The target is a calponin-homology (CH) domain-containing protein from Bilateria.

Target sequence: MSREIWRDCAAWLTRCDVLRPDHKANWPEAGVLDLAYTLRDGVLLCNLLNVLDPGCIDMKEVNQKPQMAQFLCLRNIKTFLHTCQTVFGLKESDIFEPSMLFDLSDFLKVLHTLSKLSNCPKVQRKSIPGFAIHHHRSLSQEDIYRNLNSR

Starting binder: PPEAFRGLSPEEMVRRVAEGEIHEPEDTVERQLDAFYIAEIRAVEAAGGPDVARQKAEIDARFQGLFDVVILYHGGEHERARREIRALR

Predicted complex (target, then binder):
């Protein structure tokens, strides 16, 4: 078990074949921002859902190069979250708000959503082990995920 | 920002792109359109009040239409882009 939730998430994304094993977020010297910036434009997240349930997102409507426009990144993130609810059955309480990822204001909530996704029934049928968020973590351990953009 | 965008509203800029009057690359147009979007969102947040969420949703809907027109035009769908920008009024 990883001592850090974000490493467990990166490992899960790698098991899903949406993050390469040699990606910088998988390096021993990686930090949480290496994963956070990788997810920030919403492209990998939309691709993840298409891998988990092919055709659930029309990938032609996903902007593949949104990096220069906040609106396009937020649009990709919203598409991901909507599909999590409508196709994968996540509840409103399970999903993050787009700004929590784009502004990096609450990356722990982002990881929570991905953990719920990794363990939902549709994904469990793929026999890819999900990841969990351990509820016994101290408040100081959770601080590494708050307001990352202000660092 | 390019001189071609000076003094234009987001709608005026997108209309001129769709009519072939602005020849800037797509990524330059998208960056300027995004700058308009960010400015409008920040203004609503700074003003505050009970309608912030509704106002942001209205801004989101407007800019979704404007970005769709720019994407259509860049994808070669010029006449469709012109019809769409005219319909957004």
């Amino acid at each position: 078990m990883s001592r850090e939730i974000w490493r467990d998430c990166a490992a899960w994304l790698t098991r899903c074949d949406v993050l390469r094993p040699d990606h910088k977020a998988n390096w021993p010297e990686a930090g949480v921002l290496d994963l956070a910036y990788t997810l920030r434009d919403g492209v990998l997240l939309c691709n993840l859902l298409n891998v988990l349930d092919p055709g659930c997102i029309d990938m032609k409507e996903v902007n593949q190069k949104p990096q220069m426009a906040q609106f396009l990144c937020l649009r990709n993130i919203k598409t991901f979250l909507h599909t999590c609810q409508t196709v994968f059955g996540l509840k409103e309480s399970d999903i993050f708000e787009p700004s929590m990822l784009f502004d990096l204001s609450d990356f722990l909530k982002v990881l929570h959503t991905l953990s719920k996704l990794s363990n939902c029934p549709k994904v469990q049928r793929k026999s890819i082990p999900g990841f969990a968020i351990h509820h016994h973590r101290s408040l100081s351990q959770e601080d590494i995920y708050r307001n990352l953009n202000s660092r | 920002p390019p001189e071609a965008f000076r003094g234009l509203s987001p709608e005026e800029m997108v209309r001129r792109v769709a009519e072939g009057e602005i020849h800037e690359p797509e990524d330059t147009v998208e960056r300027q359109l995004d700058a308009f979007y960010i400015a409008e969102i920040r203004a609503v947040e700074a003003a505050g009040g009970p309608d912030v969420a509704r106002q942001k949703a209205e801004i989101d809907a407007r800019f979704q239409g404007l970005f769709d027109v720019v994407i259509l035009y860049h994808g070669g769908e010029h006449e469709r882009a012109r019809r769409e920008i005219r319909a957004l009024r």

All structures and binding effects here come from computed models of the complex, not from measurement.

The first mutant, Y37→W/D60→N, is a far poorer predicted binder than the starting design. In the start, Y37 on binder helix 2 rests against target F71, and D60 on helix 3 forms a salt bridge with target K78. With a larger ring at 37 and a neutral amide at 60, the model finds no reliable way to dock the binder. Either the bulk or the lost charge could be responsible. The start remains the incumbent, the best design so far and the parent of the next mutant.

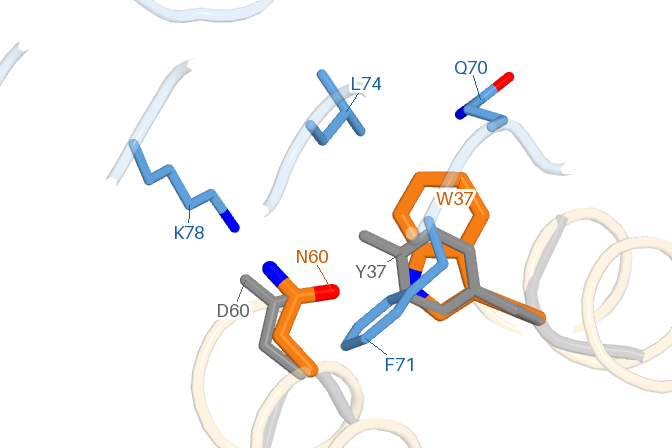
Y37→W/D60→N laid onto the starting pose near target Q70, F71, L74 and K78, with old side chains gray, new ones orange and target residues blue. Here and below, any dashes link polar atoms that lie close in one sampled model; only those that persist from model to model count as bonds in the text.

With E30→L/I38→V, predicted affinity rises sharply. Both swaps lie on helix 2. Binder E30 only grazes target A69 and L72, whereas L30 packs against target M68; the shorter V38 keeps the contact that I38 makes with target Q70. Leucine plausibly suits this nonpolar patch better than glutamate, whose charge is costly to withdraw from water, although the valine may also contribute. Both swaps pass into the new incumbent.

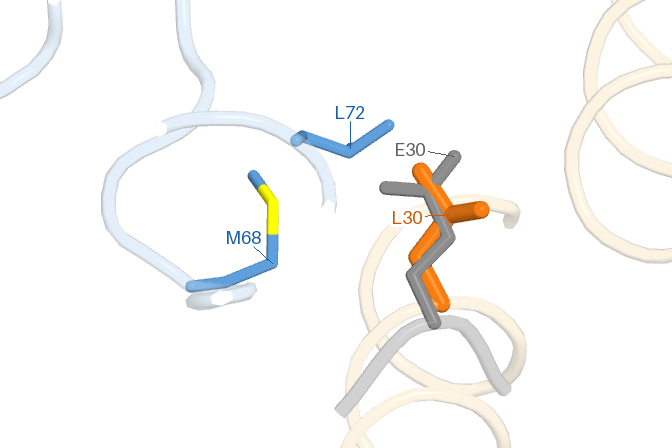
E30→L beside target M68 and L72.

D27→N/Y37→M comes out far behind in the prediction. On helix 2 of the incumbent, D27 merely brushes target M68, while Y37 lies against target F71. The mutant has no dependable bound arrangement, so its contacts cannot be read. Trading a flat aromatic ring for flexible methionine is the likelier cause, given how little D27 touches, but the swaps are not tested separately.

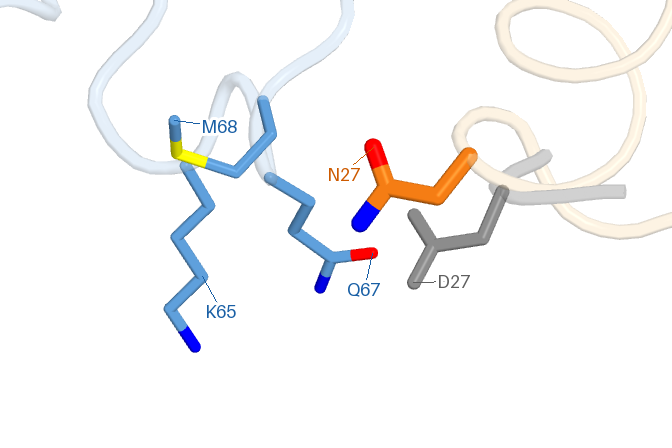
D27→N with target K65, Q67 and M68.

The pair R31→I/I71→H is computed to be unfavorable. On binder helix 3, H71 gains a hydrogen bond to target N63, where I71 only skims target N63, L72 and R75. On helix 2, however, I31 hardly reaches target M68, which R31 leans on, and binder L30 loses its hold on M68 as well. The new polar contact apparently does not repay the lost packing, a reminder to read the whole interface after a swap.

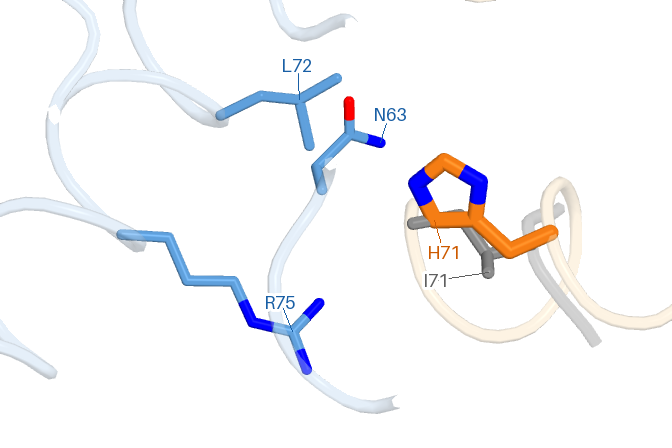
Binder I71→H among target N63, L72 and R75.

F63→M/D68→W, both on helix 3, is expected to hurt. Binder M63 still meets target F71, as the phenylalanine does. Binder W68 gives up the aspartate's salt bridge to target R75 and finds no lasting partner, while binder Q64 picks up a hydrogen bond to that arginine. The cost may lie in the missing charge pair, in the loss of ring-against-ring packing at 63, or in both.

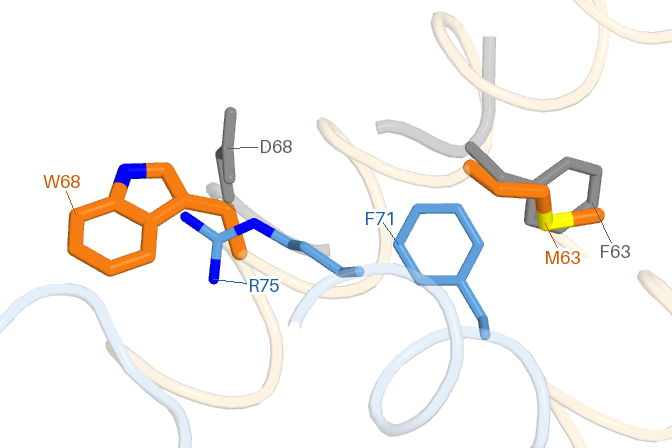
F63→M/D68→W with target F71 and R75.

Y37→W/Q64→D comes out ahead in the prediction. Where binder Y37 contacts target F71, the broader W37 spreads across target Q70, F71 and L74. On helix 3, Q64 lies against target F71 and R75, and D64 replaces that packing with a salt bridge to R75. Binder V38 loses its contact with target Q70, but wider coverage and charge pairing seem to outweigh this. Both swaps join the incumbent. The same tryptophan appears in the first mutant, so suspicion there shifts toward D60→N, though the backgrounds differ.

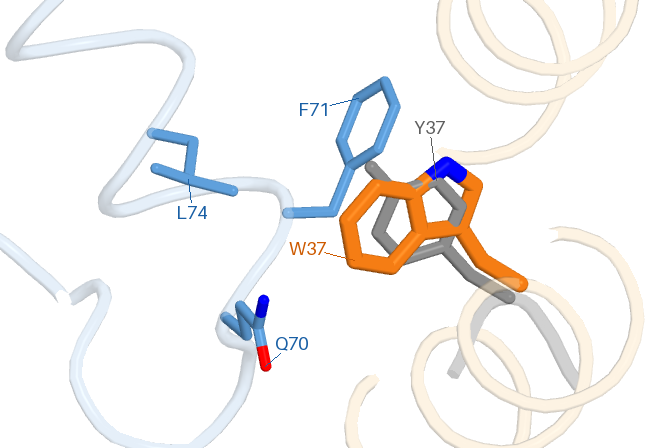
Y37→W against target Q70, F71 and L74.

For D60→I/F67→L, predicted affinity falls steeply. On helix 3 of the incumbent, D60 touches target F71 and pairs with target K78, and F67 covers target A69, F71 and L72. In the mutant the binder shifts: I60 has no stable partner, and L67 sits against target F71, L74 and K78. Binder E26 now pairs with target R75, and binder L30 moves from target M68 to L72. Binder D34 loses its packing on target Q70 and its hydrogen bond to the F71 backbone. One or both of the original side chains probably help hold the binder in register.

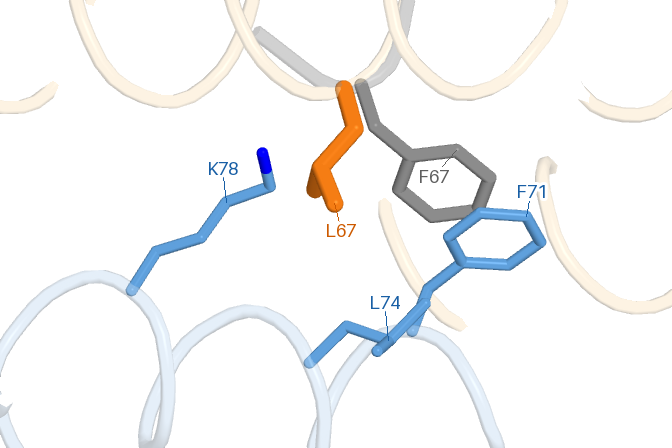
F67→L near target F71, L74 and K78, with the old binder laid onto the new pose.

E26→Q/H74→F leaves predicted affinity about where it is. Neither binder position makes a persistent contact with the target, before or after. Removing a charge or adding a hydrophobic ring presumably matters little when there is no partner to meet, and neither swap is kept.

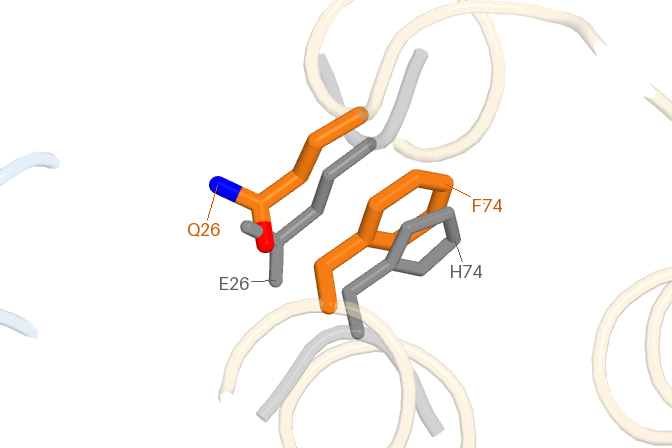
E26→Q/H74→F on the binder, with no target residue near enough to draw.

The mutant F63→I/D64→V is computed to be strongly unfavorable. Both new side chains touch target F71, but the salt bridge from binder D64 to target R75 is gone. Elsewhere, binder L30 comes off target M68, and binder F67 off target A69. Beyond the lost charge, isoleucine and valine branch close to the backbone and may fit awkwardly side by side in helix 3. Simply surrounding target F71 with nonpolar groups does not appear to be enough.

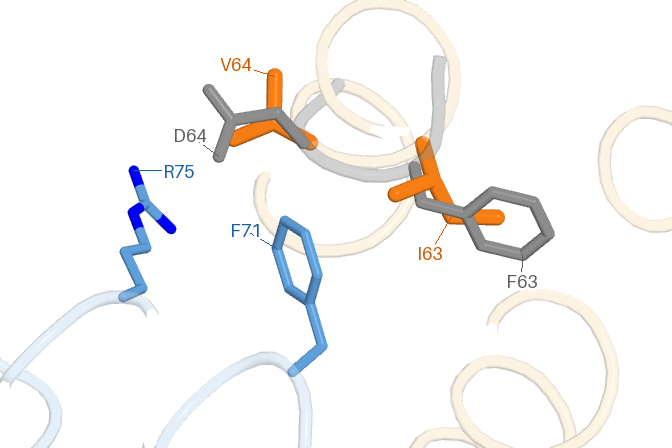
F63→I/D64→V beside target F71 and R75.

R31→A/A39→R, on helix 2, comes out about level with the incumbent in the prediction. Binder R31 has only a glancing contact with target M68 in this background. A31 packs against that methionine, and binder D27 now does too, while position 39 has no steady partner as either alanine or arginine. The long side chain at 31 thus looks dispensable, and the added contacts bring no clear benefit. The incumbent stays.

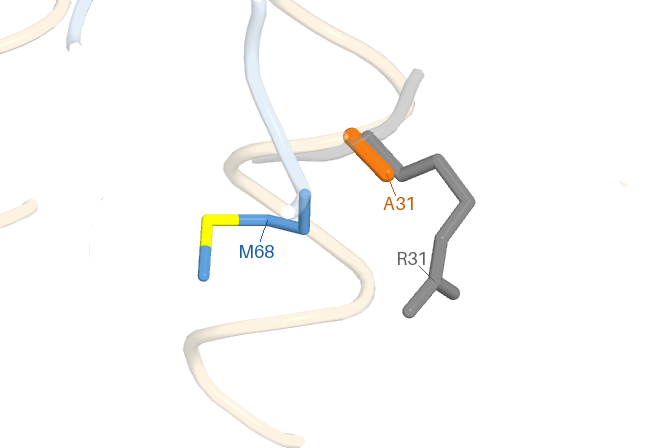
R31→A next to target M68.

W37→L/D64→W gives a much poorer predicted binder. The swaps remove both the binder ring that spans target Q70, F71 and L74 and the carboxylate that pairs with target R75, and no convincing complex emerges. Leucine offers less surface than tryptophan, and a bulky neutral ring at 64 cannot form a salt bridge. Either change could account for the result.

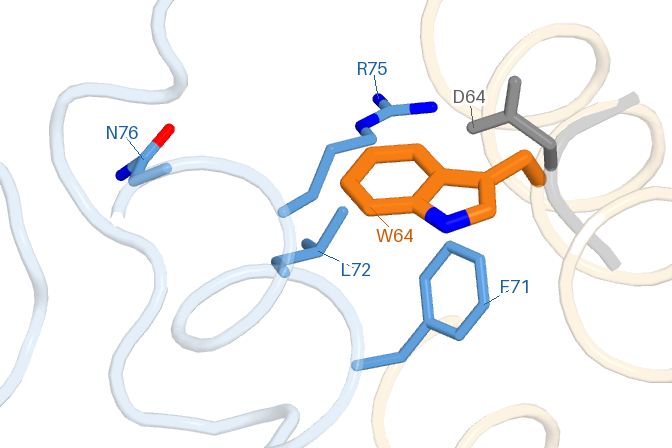
D64→W laid onto the incumbent's pose, with target F71, L72, R75 and N76.

D34→S/D60→F is expected to hurt a great deal. Binder D34, on helix 2, nestles against target A69 and Q70 and hydrogen-bonds to the backbone of Q70 and F71. Serine keeps those bonds and the A69 contact but no longer packs against Q70. Binder F60 touches target F71, R75 and K78, yet cannot pair with the lysine's charge. Binder L30 and F67 also lose target M68 and A69, respectively. Although many contacts survive, the outcome suggests that at least one of these aspartates supplies something its neutral replacement cannot.

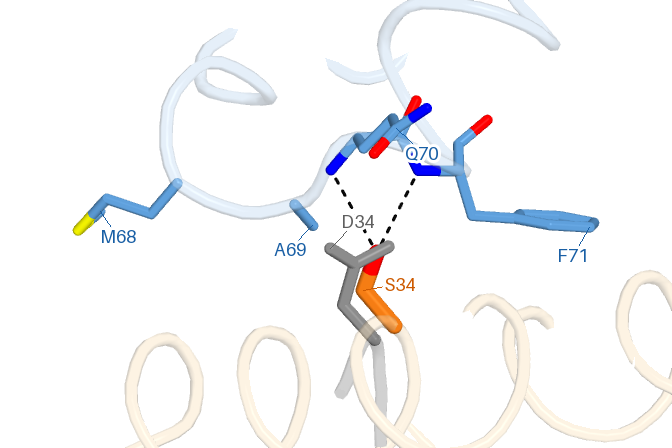
D34→S with target M68, A69, Q70 and F71.

At the same positions, D34→M/D60→L lands far behind in the prediction. The model cannot place this binder with confidence. Methionine is a poor substitute for a carboxylate that hydrogen-bonds to the target backbone, and leucine offers target K78 no countercharge. This fits a need for polar groups at these sites, again without showing which matters more.

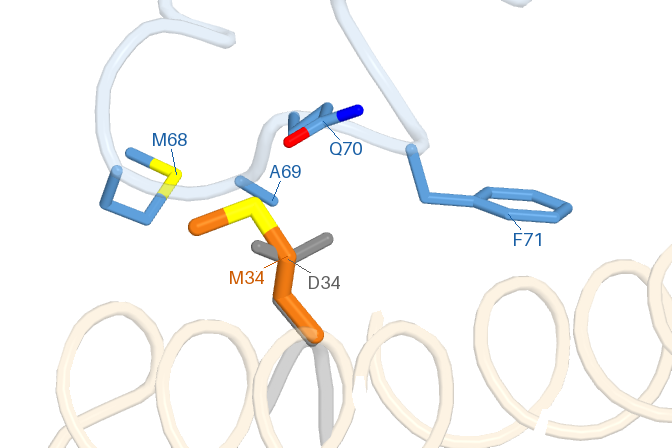
D34→M laid onto the incumbent's pose, near target M68, A69, Q70 and F71.

L30→D/D68→L is computed to be roughly neutral. Binder D30 leaves target M68, hydrogen-bonds to target N63 and touches target L72. Binder L68 exchanges the salt bridge with target R75 for contact with target E61. In addition, binder I71 settles against target E61 and N63, and binder E77 against target K60. These gains may offset the losses, so neither leucine at 30 nor aspartate at 68 is strictly required. The incumbent is retained.

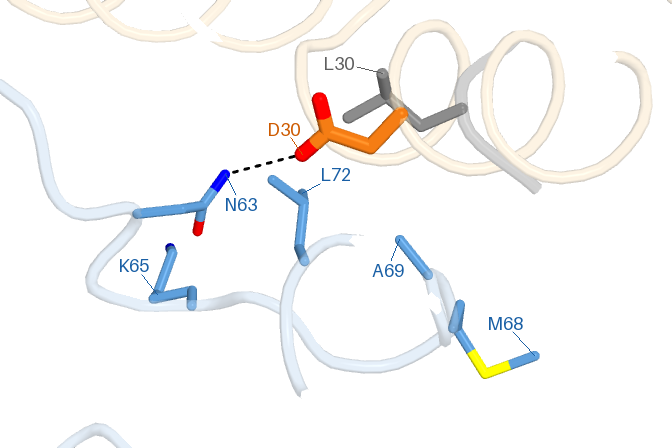
L30→D among target N63, K65, M68, A69 and L72.

Under L30→Y/F67→E, predicted affinity falls a long way. In the incumbent, L30 meets target M68 and F67 lies over target A69, F71 and L72; the mutant yields no trustworthy placement. Glutamate at 67 would press a charge onto a nonpolar surface, which is a likely penalty, though the larger tyrosine at 30 may add crowding of its own.

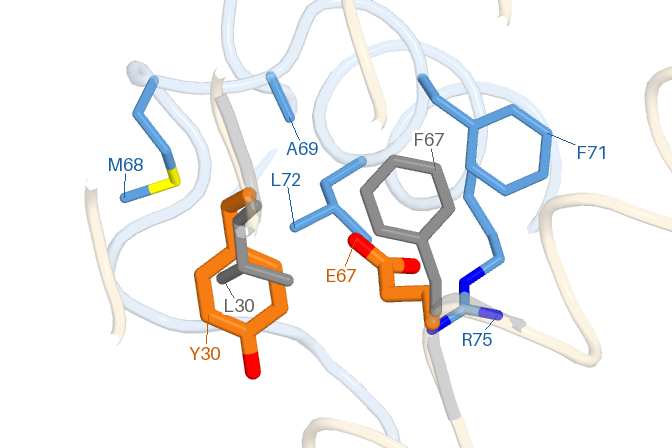
L30→Y/F67→E laid onto the incumbent's pose, with target M68, A69, F71, L72 and R75.

Next, L30→V/D64→P is a far poorer predicted binder. Its position on the target is too uncertain to assign contacts. Proline removes the salt bridge to target R75 and, lacking a backbone amide hydrogen, may distort binder helix 3. Valine also has less reach than leucine toward target M68, so the proline cannot be given all the blame.

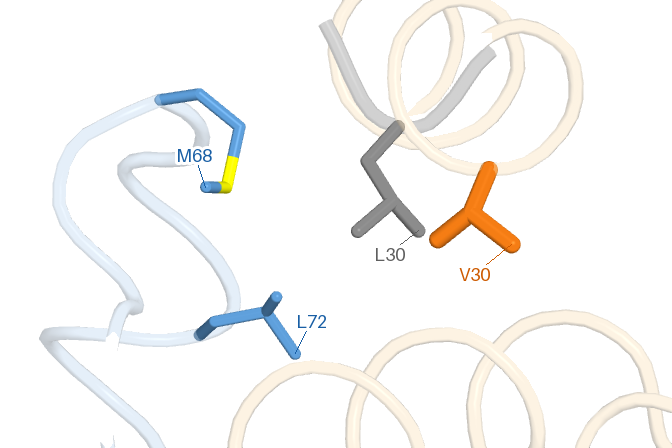
L30→V laid onto the incumbent's pose, beside target M68 and L72.

The combination D34→Y/F67→I is computed to be highly unfavorable. Binder D34 and F67 reach target A69 and F71 from different helices, and with both replaced the model settles on no credible complex. Tyrosine is probably too large to sit where aspartate meets the target backbone. Isoleucine stays hydrophobic but lacks the flat face of phenylalanine.

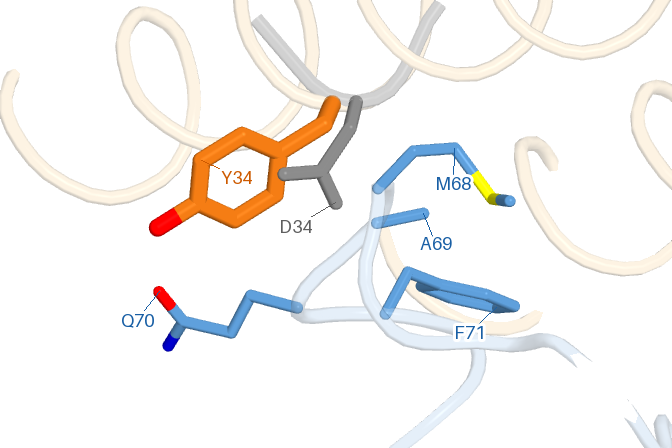
D34→Y laid onto the incumbent's pose, with target M68, A69, Q70 and F71.

D27→V/D34→A is expected to hurt severely. No well-defined docking results. Binder D27 scarcely touches target M68, whereas D34 hydrogen-bonds to the backbone of target Q70 and F71, which an alanine side chain cannot do. Loss of those bonds is the simplest reading, although position 27 is never changed alone and its other swap also belongs to a mutant that falls far behind.

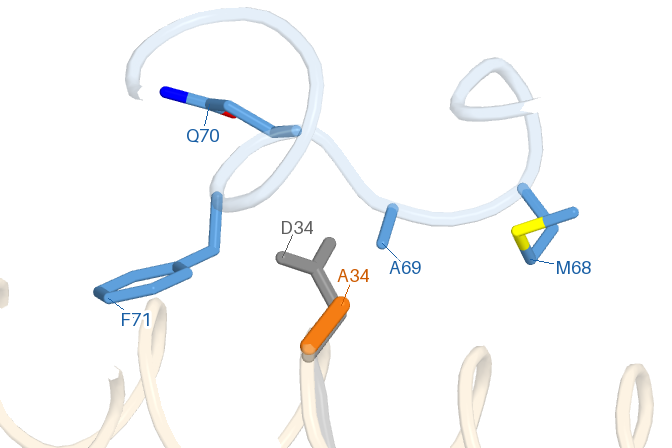
D34→A laid onto the incumbent's pose, near target M68, A69, Q70 and F71.

The best design of the series is therefore the start plus E30→L/Y37→W/I38→V/Q64→D. It is a far better predicted binder than the start, and its interface is modelled with confidence.

Final binder: PPEAFRGLSPEEMVRRVAEGEIHEPEDTVLRQLDAFWVAEIRAVEAAGGPDVARQKAEIDARFDGLFDVVILYHGGEHERARREIRALR

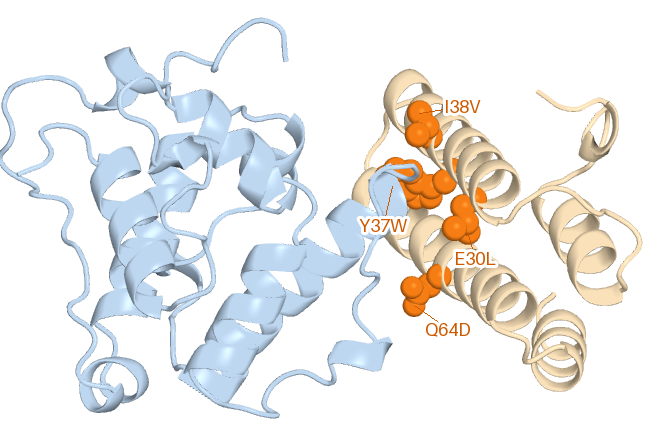
The whole final complex, with the target pale blue, the binder pale orange and the side chains that differ from the start as orange spheres.

Against this target, the predictions favor a binder that gathers aromatic rings around target F71. Binder W37 on helix 2 covers it along with target Q70 and L74. From helix 3, binder F63 touches it, and binder F67 extends the contact to target A69 and L72. Around these rings the predictions favor short acidic side chains: binder D34 for the backbone of target Q70 and F71, binder D60 for target K78, and binder D64 for target R75. Because every mutant carries two swaps, these individual roles are inferences from contacts and repeated patterns.

The edges allow more freedom. Binder L30 on target M68 and binder D68 on target R75 belong to the best design, yet exchanging their residue types together gives about the same predicted affinity through other contacts. The swaps tried at binder positions 26, 39 and 74, which have no steady target partner, make little difference, as does alanine at 31.

The predictions disfavor mutants that remove the aspartate at binder 34, 60 or 64, even for a hydrophobic group that still touches the target, and those that replace the ring at 37, 63 or 67 with a nonaromatic side chain. By the same reading, a charge at 67 and a proline at 64 are best avoided.